The target was LolA, an outer membrane lipoprotein carrier protein from Armatimonadota; the sequence used may represent a single domain. The binding site lay mostly on its β-strands and adjoining loops, where aromatic and aliphatic side chains were interspersed with polar and charged ones.

Target sequence: MNALSLTLLIALSPQADSKAFAEEVVAKMNATLSKANALQGRAEVVSYGETEAFDFKFLKPNLARFQSKHLGVYQDGKSSYTMMLADKRYSVAPAPAAGLPAGASFNLGAMVGLEALVFPNDAKLTPTSAREERFAGKDCYAVQLKSEGNAQAKITLFVDRKNWLPAGWNYVLLDFSAKGQYKSLVLDPKLTPDQFSWRPPQGATRVGGE

Starting minibinder, 74 residues: SKTLKKLKKEIEQFLKKNGNNPSNFSIFEAYLFYRYIKRTAKKSGLKIKEAYFVVSKKEDGKLRAPLFIIIEEL

Here is the predicted structure of the unmutated complex.
């Protein structure tokens, strides 16, 4: 009559506990990222048939630089600047108190995709399931995320099983789609606040009000 | 022009179908939307003259980035 102990362990199968396991995967990723004071990397984002490379860096609490050939987002501790580089138009807002929502560096809501610094900060993302899946040559957990703000969004986060770092993501909201792959992601690079100083290039025009 | 009005209708139907309010887009969502519009306009023989975001910090401390676009015929 002691087979029930083994059956209970089997009843905690991946399907029965898939949400709890998905939450554990994300918690381990967030724990790994939260230990870092700084982050630097490069990602490739594919959207609408085009690949775009983004270089990014972050230093707690709210210093950030996120740049491609087309889009720049710069935070110097006081202000957040957003520029469409070809148009030479930029906007200014106060920087958030932390560069990512919830005050912790690189939490789940901030780390869905490279663009987490600017990804929907108002959406809660809840892990719903996870499975093993290879992504970009790495053994990953593919974590499905539910967006409270966009119930139709289908979001997959790939977490590297060896080091608990995000490897990439897939985002589909009906006809919106993008895929991201981190080509590099370095924790605690040597960064200083002066590396986040930014001013508009010559010829750039500020748009909007304060 | 008839081509611009047709494009506007197509974009409005896309947003309605997707259930999105562009005034609430994050910068990333706004940038994806810009890429969609750019591709769609090119297919219609139009181009984007200007595009920019007006970024604001909402009361919850989060950033929002409505997109403003000017489109012209080639």
């Amino acid at each position: 009559m002691n087979a029930l102990s083994l059956t209970l362990l089997i009843a905690l199968s991946p399907q029965a506990d898939s949400k709890a396991f998905a939450e554990e995967v994300v918690a381990k990723m967030n724990a790994t990222l939260s230990k870092a004071n700084a982050l630097q990397g490069r990602a490739e984002v594919v959207s609408y048939g085009e690949t775009e490379a983004f270089d990014f860096k972050f230093l707690k609490p709210n210093l950030a630089r996120f740049q491609s050939k087309h889009l720049g987002v710069y935070q110097d501790g006081k202000s957040s600047y957003t520029m469409m580089l070809a148009d030479k138009r930029y906007s200014v807002a106060p920087a958030p108190a932390a560069g990512l929502p919830a005050g912790a560096s690189f939490n789940l809501g901030a780390m869905v995709g490279l663009e987490a610094l600017v990804f929907p900060n108002d959406a809660k993302l809840t892990p719903t399931s996870a499975r093993e899946e290879r992504f970009a040559g790495k053994d990953c957990y593919a974590v499905q995320l539910k967006s409270e703000g966009n119930a139709q969004a289908k979001i997959t986060l790939f977490v590297d099983r060896k080091n608990w770092l995000p490897a990439g993501w897939n985002y589909v909201l009906l006809d919106f789609s993008a895929k991201g792959q981190y080509k590099s992601l370095v924790l605690d690079p040597k960064l200083t606040p002066d590396q986040f100083s930014w001013r508009p290039p010559q010829g750039a025009t500020r748009v909007g009000g304060e | 022009s008839k081509t611009l009005k047709k494009l506007k209708k197509e974009i409005e139907q896309f947003l309605k179908k997707n259930g999105n309010n562009p005034s609430n887009f994050s910068i990333f969502e706004a940038y994806l939307f810009y890429r969609y519009i750019k591709r769609t306009a090119k297919k219609s023989g139009l181009k984007i003259k200007e595009a920019y975001f007006v970024v604001s910090k909402k009361e919850d401390g989060k950033l929002r980035a409505p997109l403003f676009i000017i489109i012209e015929e080639l």

All structures, and all effects on binding inferred from them, were computed rather than measured. The starting binder met the target through its first two helices and its first strand. Each candidate was made from the best design so far, called the template, and compared with it.

Candidate 1 carried K to S at position 17 and V to P at position 55. In the binder's first helix, K17 had formed a salt bridge with target D175; in its first strand, V55 had touched target T82 and S91, with a backbone hydrogen bond to the latter. The pair was predicted to be neutral, and the template stayed. S17 made a backbone hydrogen bond with target Q152, while P55 lay against target S91 and V207 without the strand's hydrogen bond. Gains and losses may have cancelled.

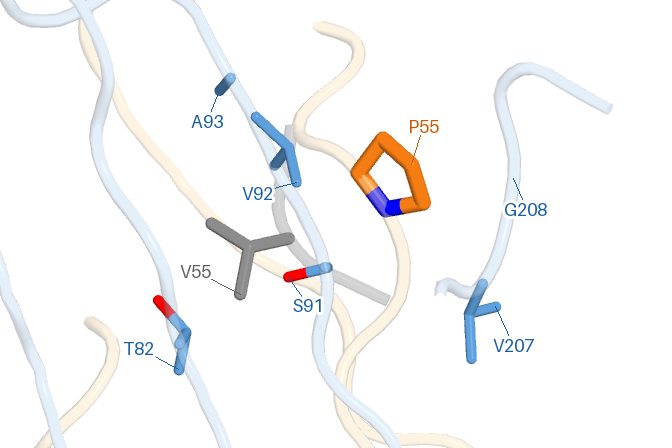
V to P at position 55, with the old side chain in gray, the new one in orange, and target residues including T82, S91 and V207 in blue. Dashes in these pictures mark polar contacts in a single prediction; a bond that most other predictions lack is treated as absent in the text.

Candidate 2 altered the second helix with F to H at position 28 and Y to I at position 34. F28 had rested against target E115 and W169, and Y34 against target M84. It came out behind in the prediction and was dropped. No reliable pose was obtained, so the loss could not be traced to either swap, although polar histidine may be a poor substitute for a packed phenyl ring.

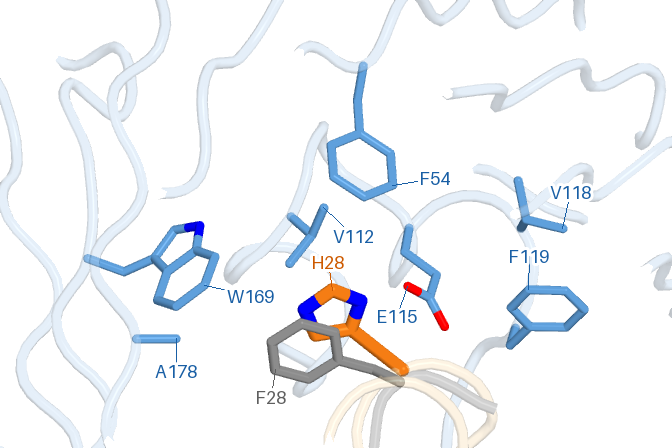
F to H at position 28, shown with target F54, E115, F119 and W169.

Candidate 3 introduced D to Y at position 60, a loop site that had only grazed target D122. The swap was computed to be unfavorable and was not kept. The tyrosine reached target P94, but the binder shifted and its V55 lost contact with target T82. The new loop contact may have come at the expense of the strand's fit.

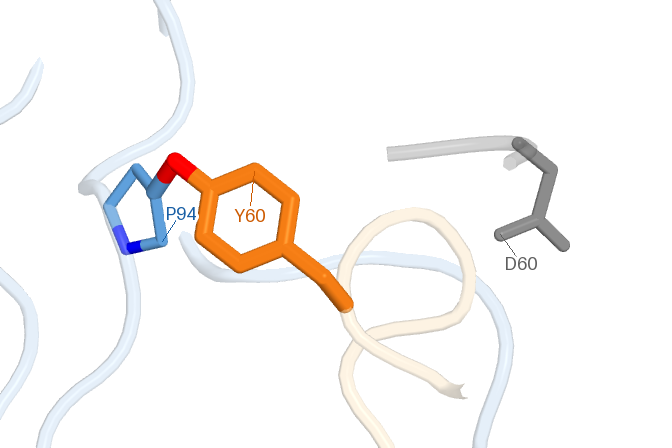
D to Y at position 60 near target P94, with the old binder laid onto the new pose.

Candidate 4 combined F to I at position 14, N to F at position 18 and Y to L at position 52. F14 had contacted target D175 and F176, N18 target L174, and Y52 target R89 and V207. Inferior by the score, this candidate was set aside. Its placement was uncertain, leaving the cause open; it had removed aromatic rings from two separate parts of the interface.

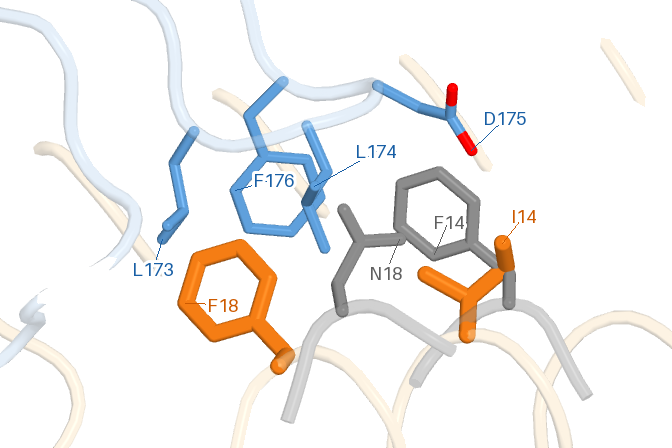
N to F at position 18 and F to I at position 14 beside target L173 to F176, with the variant laid onto the template's pose.

In candidate 5, the swaps were R to F at position 35 and V to T at position 54. R35 had leaned on target Y48 and paired with target E50, whereas V54 had scarcely reached target S91 and G208. Together they were predicted to impair binding severely and were discarded. There was no dependable pose to inspect. A phenyl ring might suit the acidic surroundings of position 35 poorly, but that swap was not tested alone.

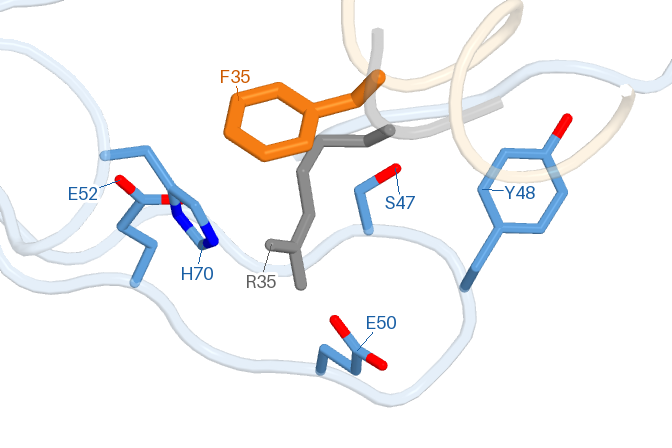
R to F at position 35, shown with target Y48, E50 and E52.

Candidate 6 made one swap in the second helix, I to F at position 27, where isoleucine had touched target V73. It came out level in the prediction, leaving the template unchanged. The ring spanned target L71, V73 and T82, while binder V55 exchanged its contact with target T82 for one with V92. The extra bulk seemed to redistribute packing without improving it.

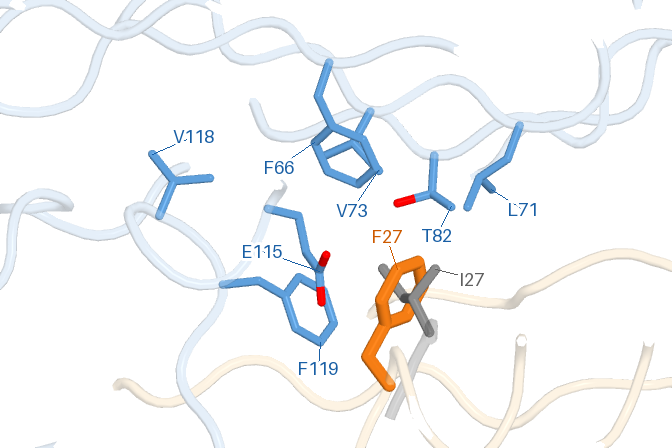
I to F at position 27, shown with target L71, V73 and T82.

Candidate 7 paired F to Y at position 28 with R to H at position 35. F28 had lain against target E115 and W169, and R35 had engaged target Y48 and E50. The effect was computed to be neutral, and neither swap was adopted. Y28 settled against target F54 and V112, while H35 only brushed target E50 and E52. A six-membered ring may have preserved the role of position 28, and the salt bridge at 35 appeared dispensable in this combination.

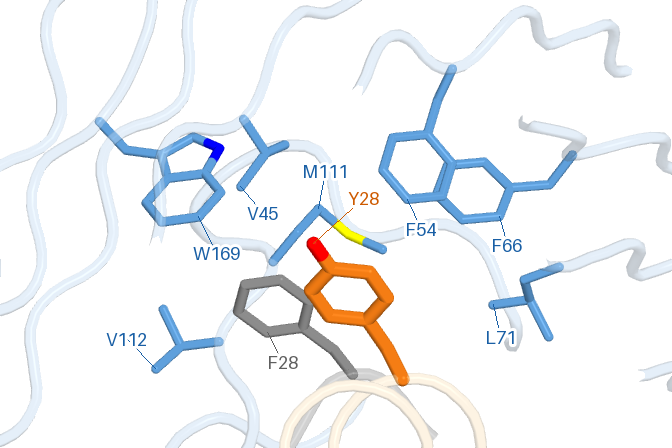
F to Y at position 28, shown with target F54, V112 and W169.

Candidate 8 carried Y to V at position 31. This second-helix tyrosine had hydrogen-bonded to target E52 and nestled among target E52, H70, L71 and M84. The swap was predicted to be strongly deleterious and was rejected. Although the variant could not be placed reliably, the single change implicated Y31 directly. Valine probably lacked the reach to fill the site, and it had no hydroxyl to offer the glutamate.

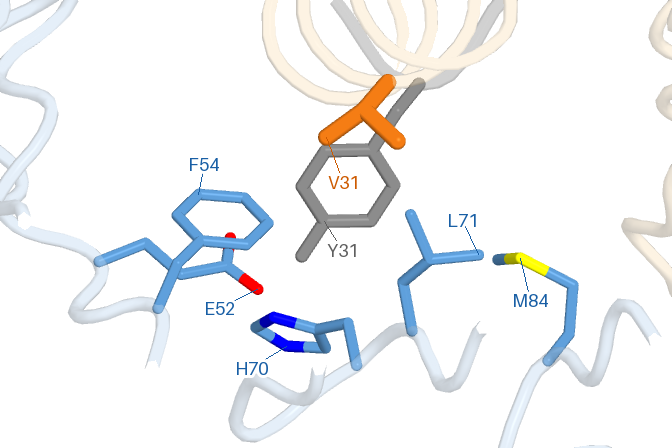
Y to V at position 31, shown with target E52, H70, L71 and M84.

Candidate 9 contained V to P at position 55 alone, replacing the valine that had touched target T82 and made a backbone hydrogen bond to target S91. By the score it was comparable to the template, which was retained. Proline, which has no amide hydrogen, lost that bond but contacted target S91 and V207. The salt bridges of binder K17 and R35 also disappeared; new packing by binder Y52 and V54 may have compensated.

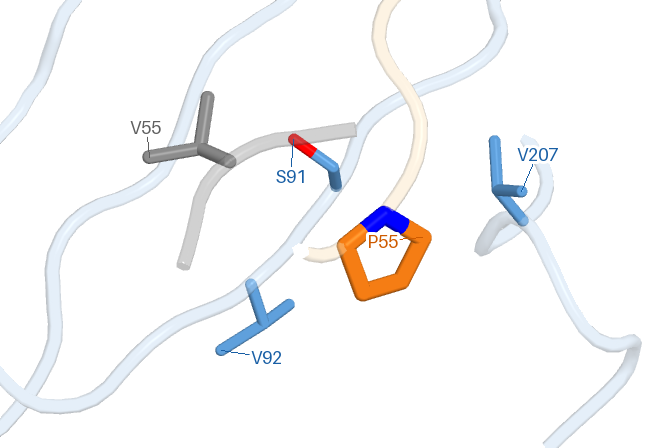
V to P at position 55 near target S91, V92 and V207, with the old binder laid onto the new pose.

Candidate 10 introduced S to W at position 26, a loop residue in marginal contact with target V118. It came out behind in the prediction and was not retained. Tryptophan reached target N121 and A123, and binder K62 gained a salt bridge with target D122. However, binder F14 lost target F176 and binder V55 lost target T82, suggesting that the peripheral gains did not repay the disturbance to existing packing.

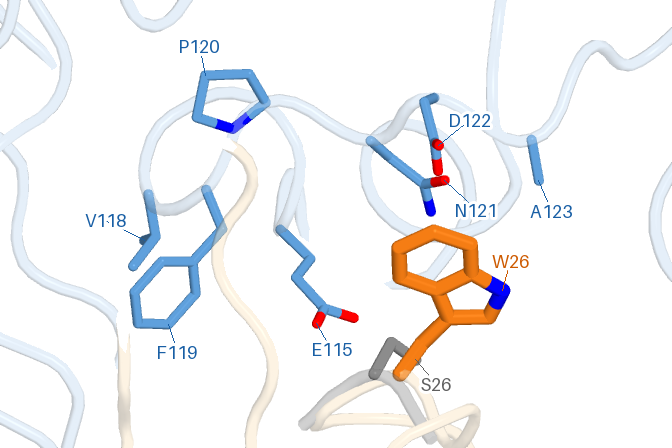
S to W at position 26, shown with target V118, N121 and A123.

Candidate 11 carried N to T at position 18, where the first-helix asparagine had rested on target L174. This swap was predicted to improve binding, and the candidate became the template. Threonine touched both L173 and L174 of the target, and binder F14 also reached L174, although binder K17 lost its salt bridge. Threonine's methyl group probably suited the leucine pair better than a polar amide did.

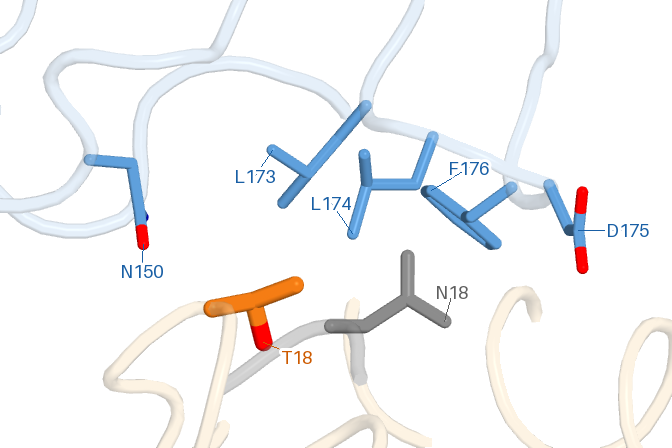
N to T at position 18, shown with target L173, L174 and F176.

Candidate 12 combined F to H at position 28, R to Y at position 35 and Y to F at position 52. In the new template, F28 had contacted target F66 and L71, and Y52 target R89 and V207. R35 had formed a salt bridge with target E52 and hydrogen bonds with target S47 and the E50 backbone. The combination was computed to be highly unfavorable and was dropped. Without a trustworthy pose, weaker hydrophobic packing and lost charge pairing remained only possible explanations.

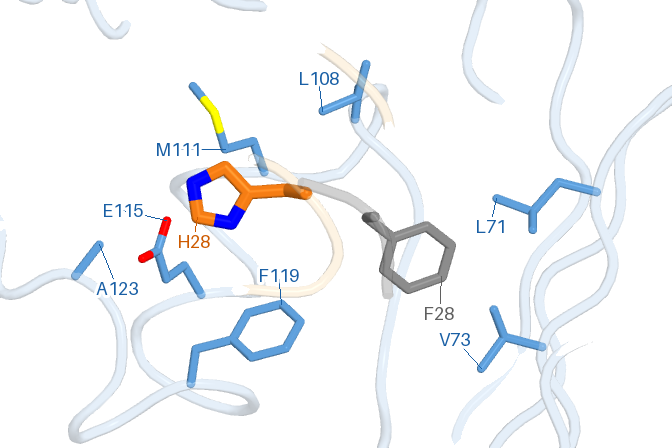
F to H at position 28, shown with target L71, V73 and F119.

Candidate 13 comprised Y to V at position 34, Y to L at position 36 and A to V at position 51. Y34 had touched target M84, Y36 had met target Y48 and F176, and A51 had skimmed target M84 and D87. The result was inferior by the score, so the template stood. V34 kept its partner and V51 added little, but L36 no longer reached target F176. Binder I27 also lost target V73. Smaller side chains may have loosened the second helix's fit, though no swap was isolated.

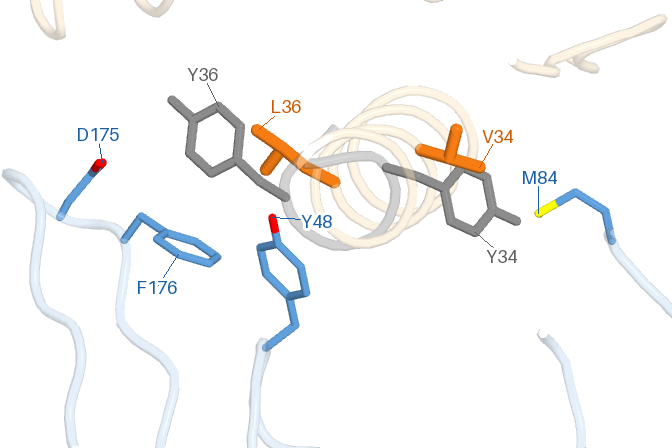
Y to L at position 36 and Y to V at position 34, shown with target Y48, M84 and F176.

Candidate 14 altered the first strand with F to L at position 53 and K to L at position 57. F53 had contacted target L71 and M84; K57 had lain along target P94 and hydrogen-bonded to the backbone of target A95. The pair came out ahead in the prediction and was carried forward. L53 sat against target T82 and M84, L57 against target P94 and P96, and binder V55 gained target V92 and A93. Together the leucines may have seated the strand more closely on this largely nonpolar stretch.

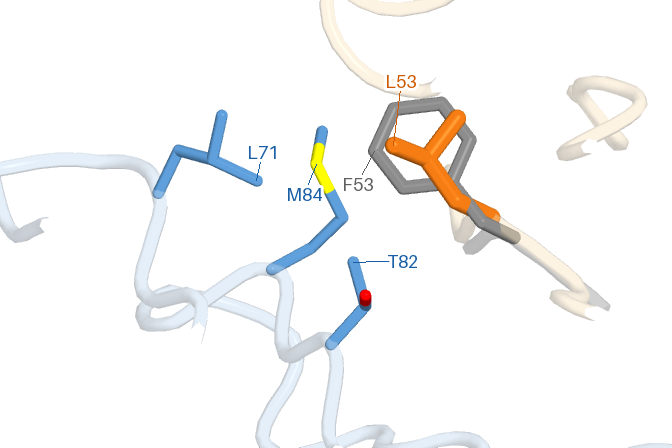
F to L at position 53, shown with target L71, T82 and M84.

Candidate 15 carried N to M at position 20, S to G at position 26 and I to T at position 70. In the binder's loops, N20 had hardly touched target N150 and L173, and S26 had hydrogen-bonded to target E115; I70, in its third strand, had no consistent target contact. The set was predicted to be beneficial and gave the next template. M20 packed against target L173, G26 merely grazed target N121, and T70 remained unengaged. Binder Y36 gained a hydrogen bond to target D175. Fuller coverage of that target loop was a plausible reason, but the three contributions could not be separated.

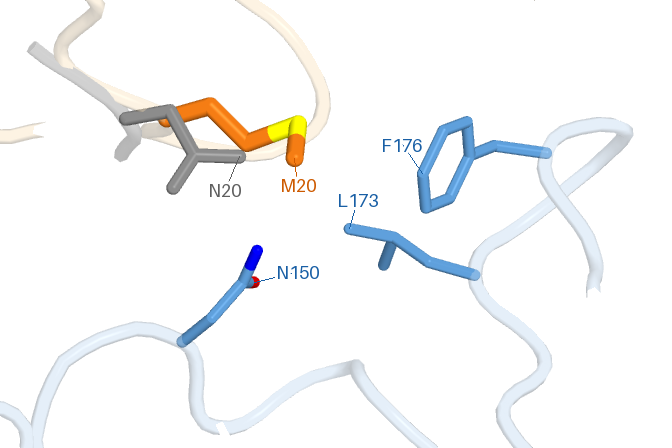
N to M at position 20, shown with target N150, L173 and F176.

Candidate 16 brought together F to H at position 28, Y to I at position 34 and L to G at position 57. F28 had been surrounded by target F66, L71, V73, V112 and F119, while Y34 had touched target M84 and L57 target P94 and P96. It fell far behind in the prediction and was discarded. No pose was credible enough to interpret, although each swap could have reduced nonpolar packing.

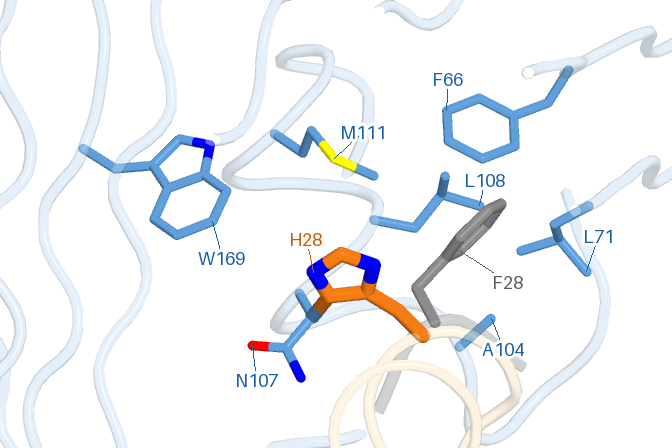
F to H at position 28, shown with target F66, L71 and W169.

Candidate 17 carried R to D at position 39 and S to T at position 56. R39, in the second helix, had leaned on target Y48, and S56, in the first strand, had just reached target A93. Predicted binding was essentially unchanged, and the template was kept. Both replacements retained those contacts, suggesting that positive charge at 39 was not essential. Binder Y36 lost its hydrogen bond and V55 some packing, without evident cost.

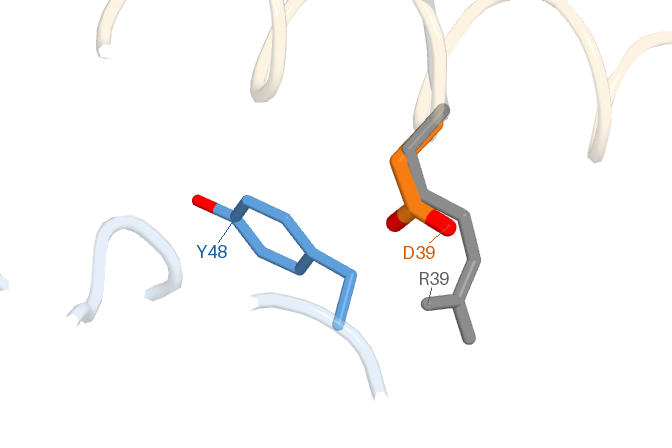
R to D at position 39, shown with target Y48.

Candidate 18 combined L to M at position 32, E to D at position 50 and L to F at position 57. Binder L32 had touched target F176, binder E50 had paired with target R89, and binder L57 had covered target P94 and P96. The swaps were computed to be strongly unfavorable and were not adopted. M32 kept its contact, and D50 kept the salt bridge but lay near the like-charged target D87. F57 moved to target A93 and P101, and binder Y36 lost target D175. Charge repulsion and displaced packing may both have contributed.

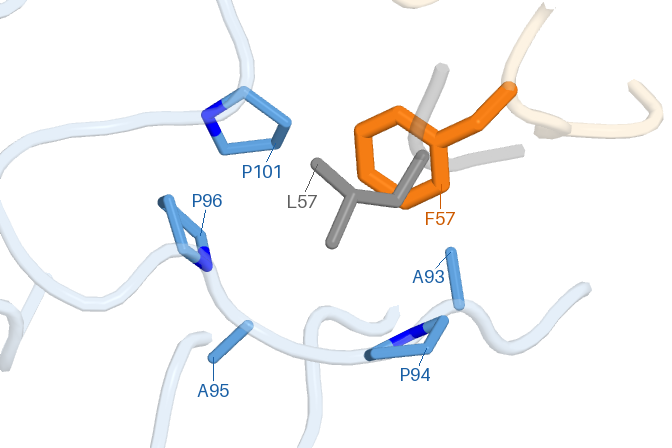
L to F at position 57, shown with target A93, P94, P96 and P101.

The best design overall was candidate 15, which was far superior to the starting binder by the score. It differed from the start in carrying T18, M20, G26, L53, L57 and T70, and its interface was predicted with confidence.

Final sequence: SKTLKKLKKEIEQFLKKTGMNPSNFGIFEAYLFYRYIKRTAKKSGLKIKEAYLVVSLKEDGKLRAPLFITIEEL

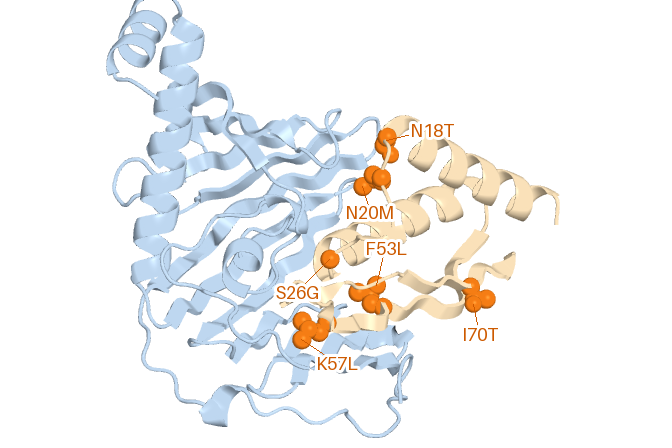
The final complex, with the target in pale blue, the binder in pale orange and the side chains that differ from the start as orange spheres.

Overall, the predictions favored a binder anchored by aromatic residues on its second helix. The clearest case was Y31, which packed among target F54, H70, L71 and M84 and hydrogen-bonded to target E52. Position 28 suited phenylalanine in a hydrophobic pocket and accepted tyrosine in one combination, while binder Y34 and Y36 covered target M84, Y48 and F176. At position 35, beside target glutamates, arginine or histidine was compatible. Around this core, the predictions favored threonine at 18 against target L173 and L174, with binder F14 and M20 alongside. Along the first strand they favored aliphatic side chains at 53, 55 and 57, with glutamate at 50 facing target R89. Support for M20 and the two strand leucines came only from combined swaps.

The predictions disfavored shrinking binder Y31 to valine and placing large aromatics at loop positions 26 or 60, even where these added contacts. Histidine at 28, phenylalanine or tyrosine at 35, aliphatic replacements at 14, 34, 36 or 52, and aspartate at 50 with phenylalanine at 57 appeared only in candidates that came out behind. Those swaps merited caution, although none was tested alone.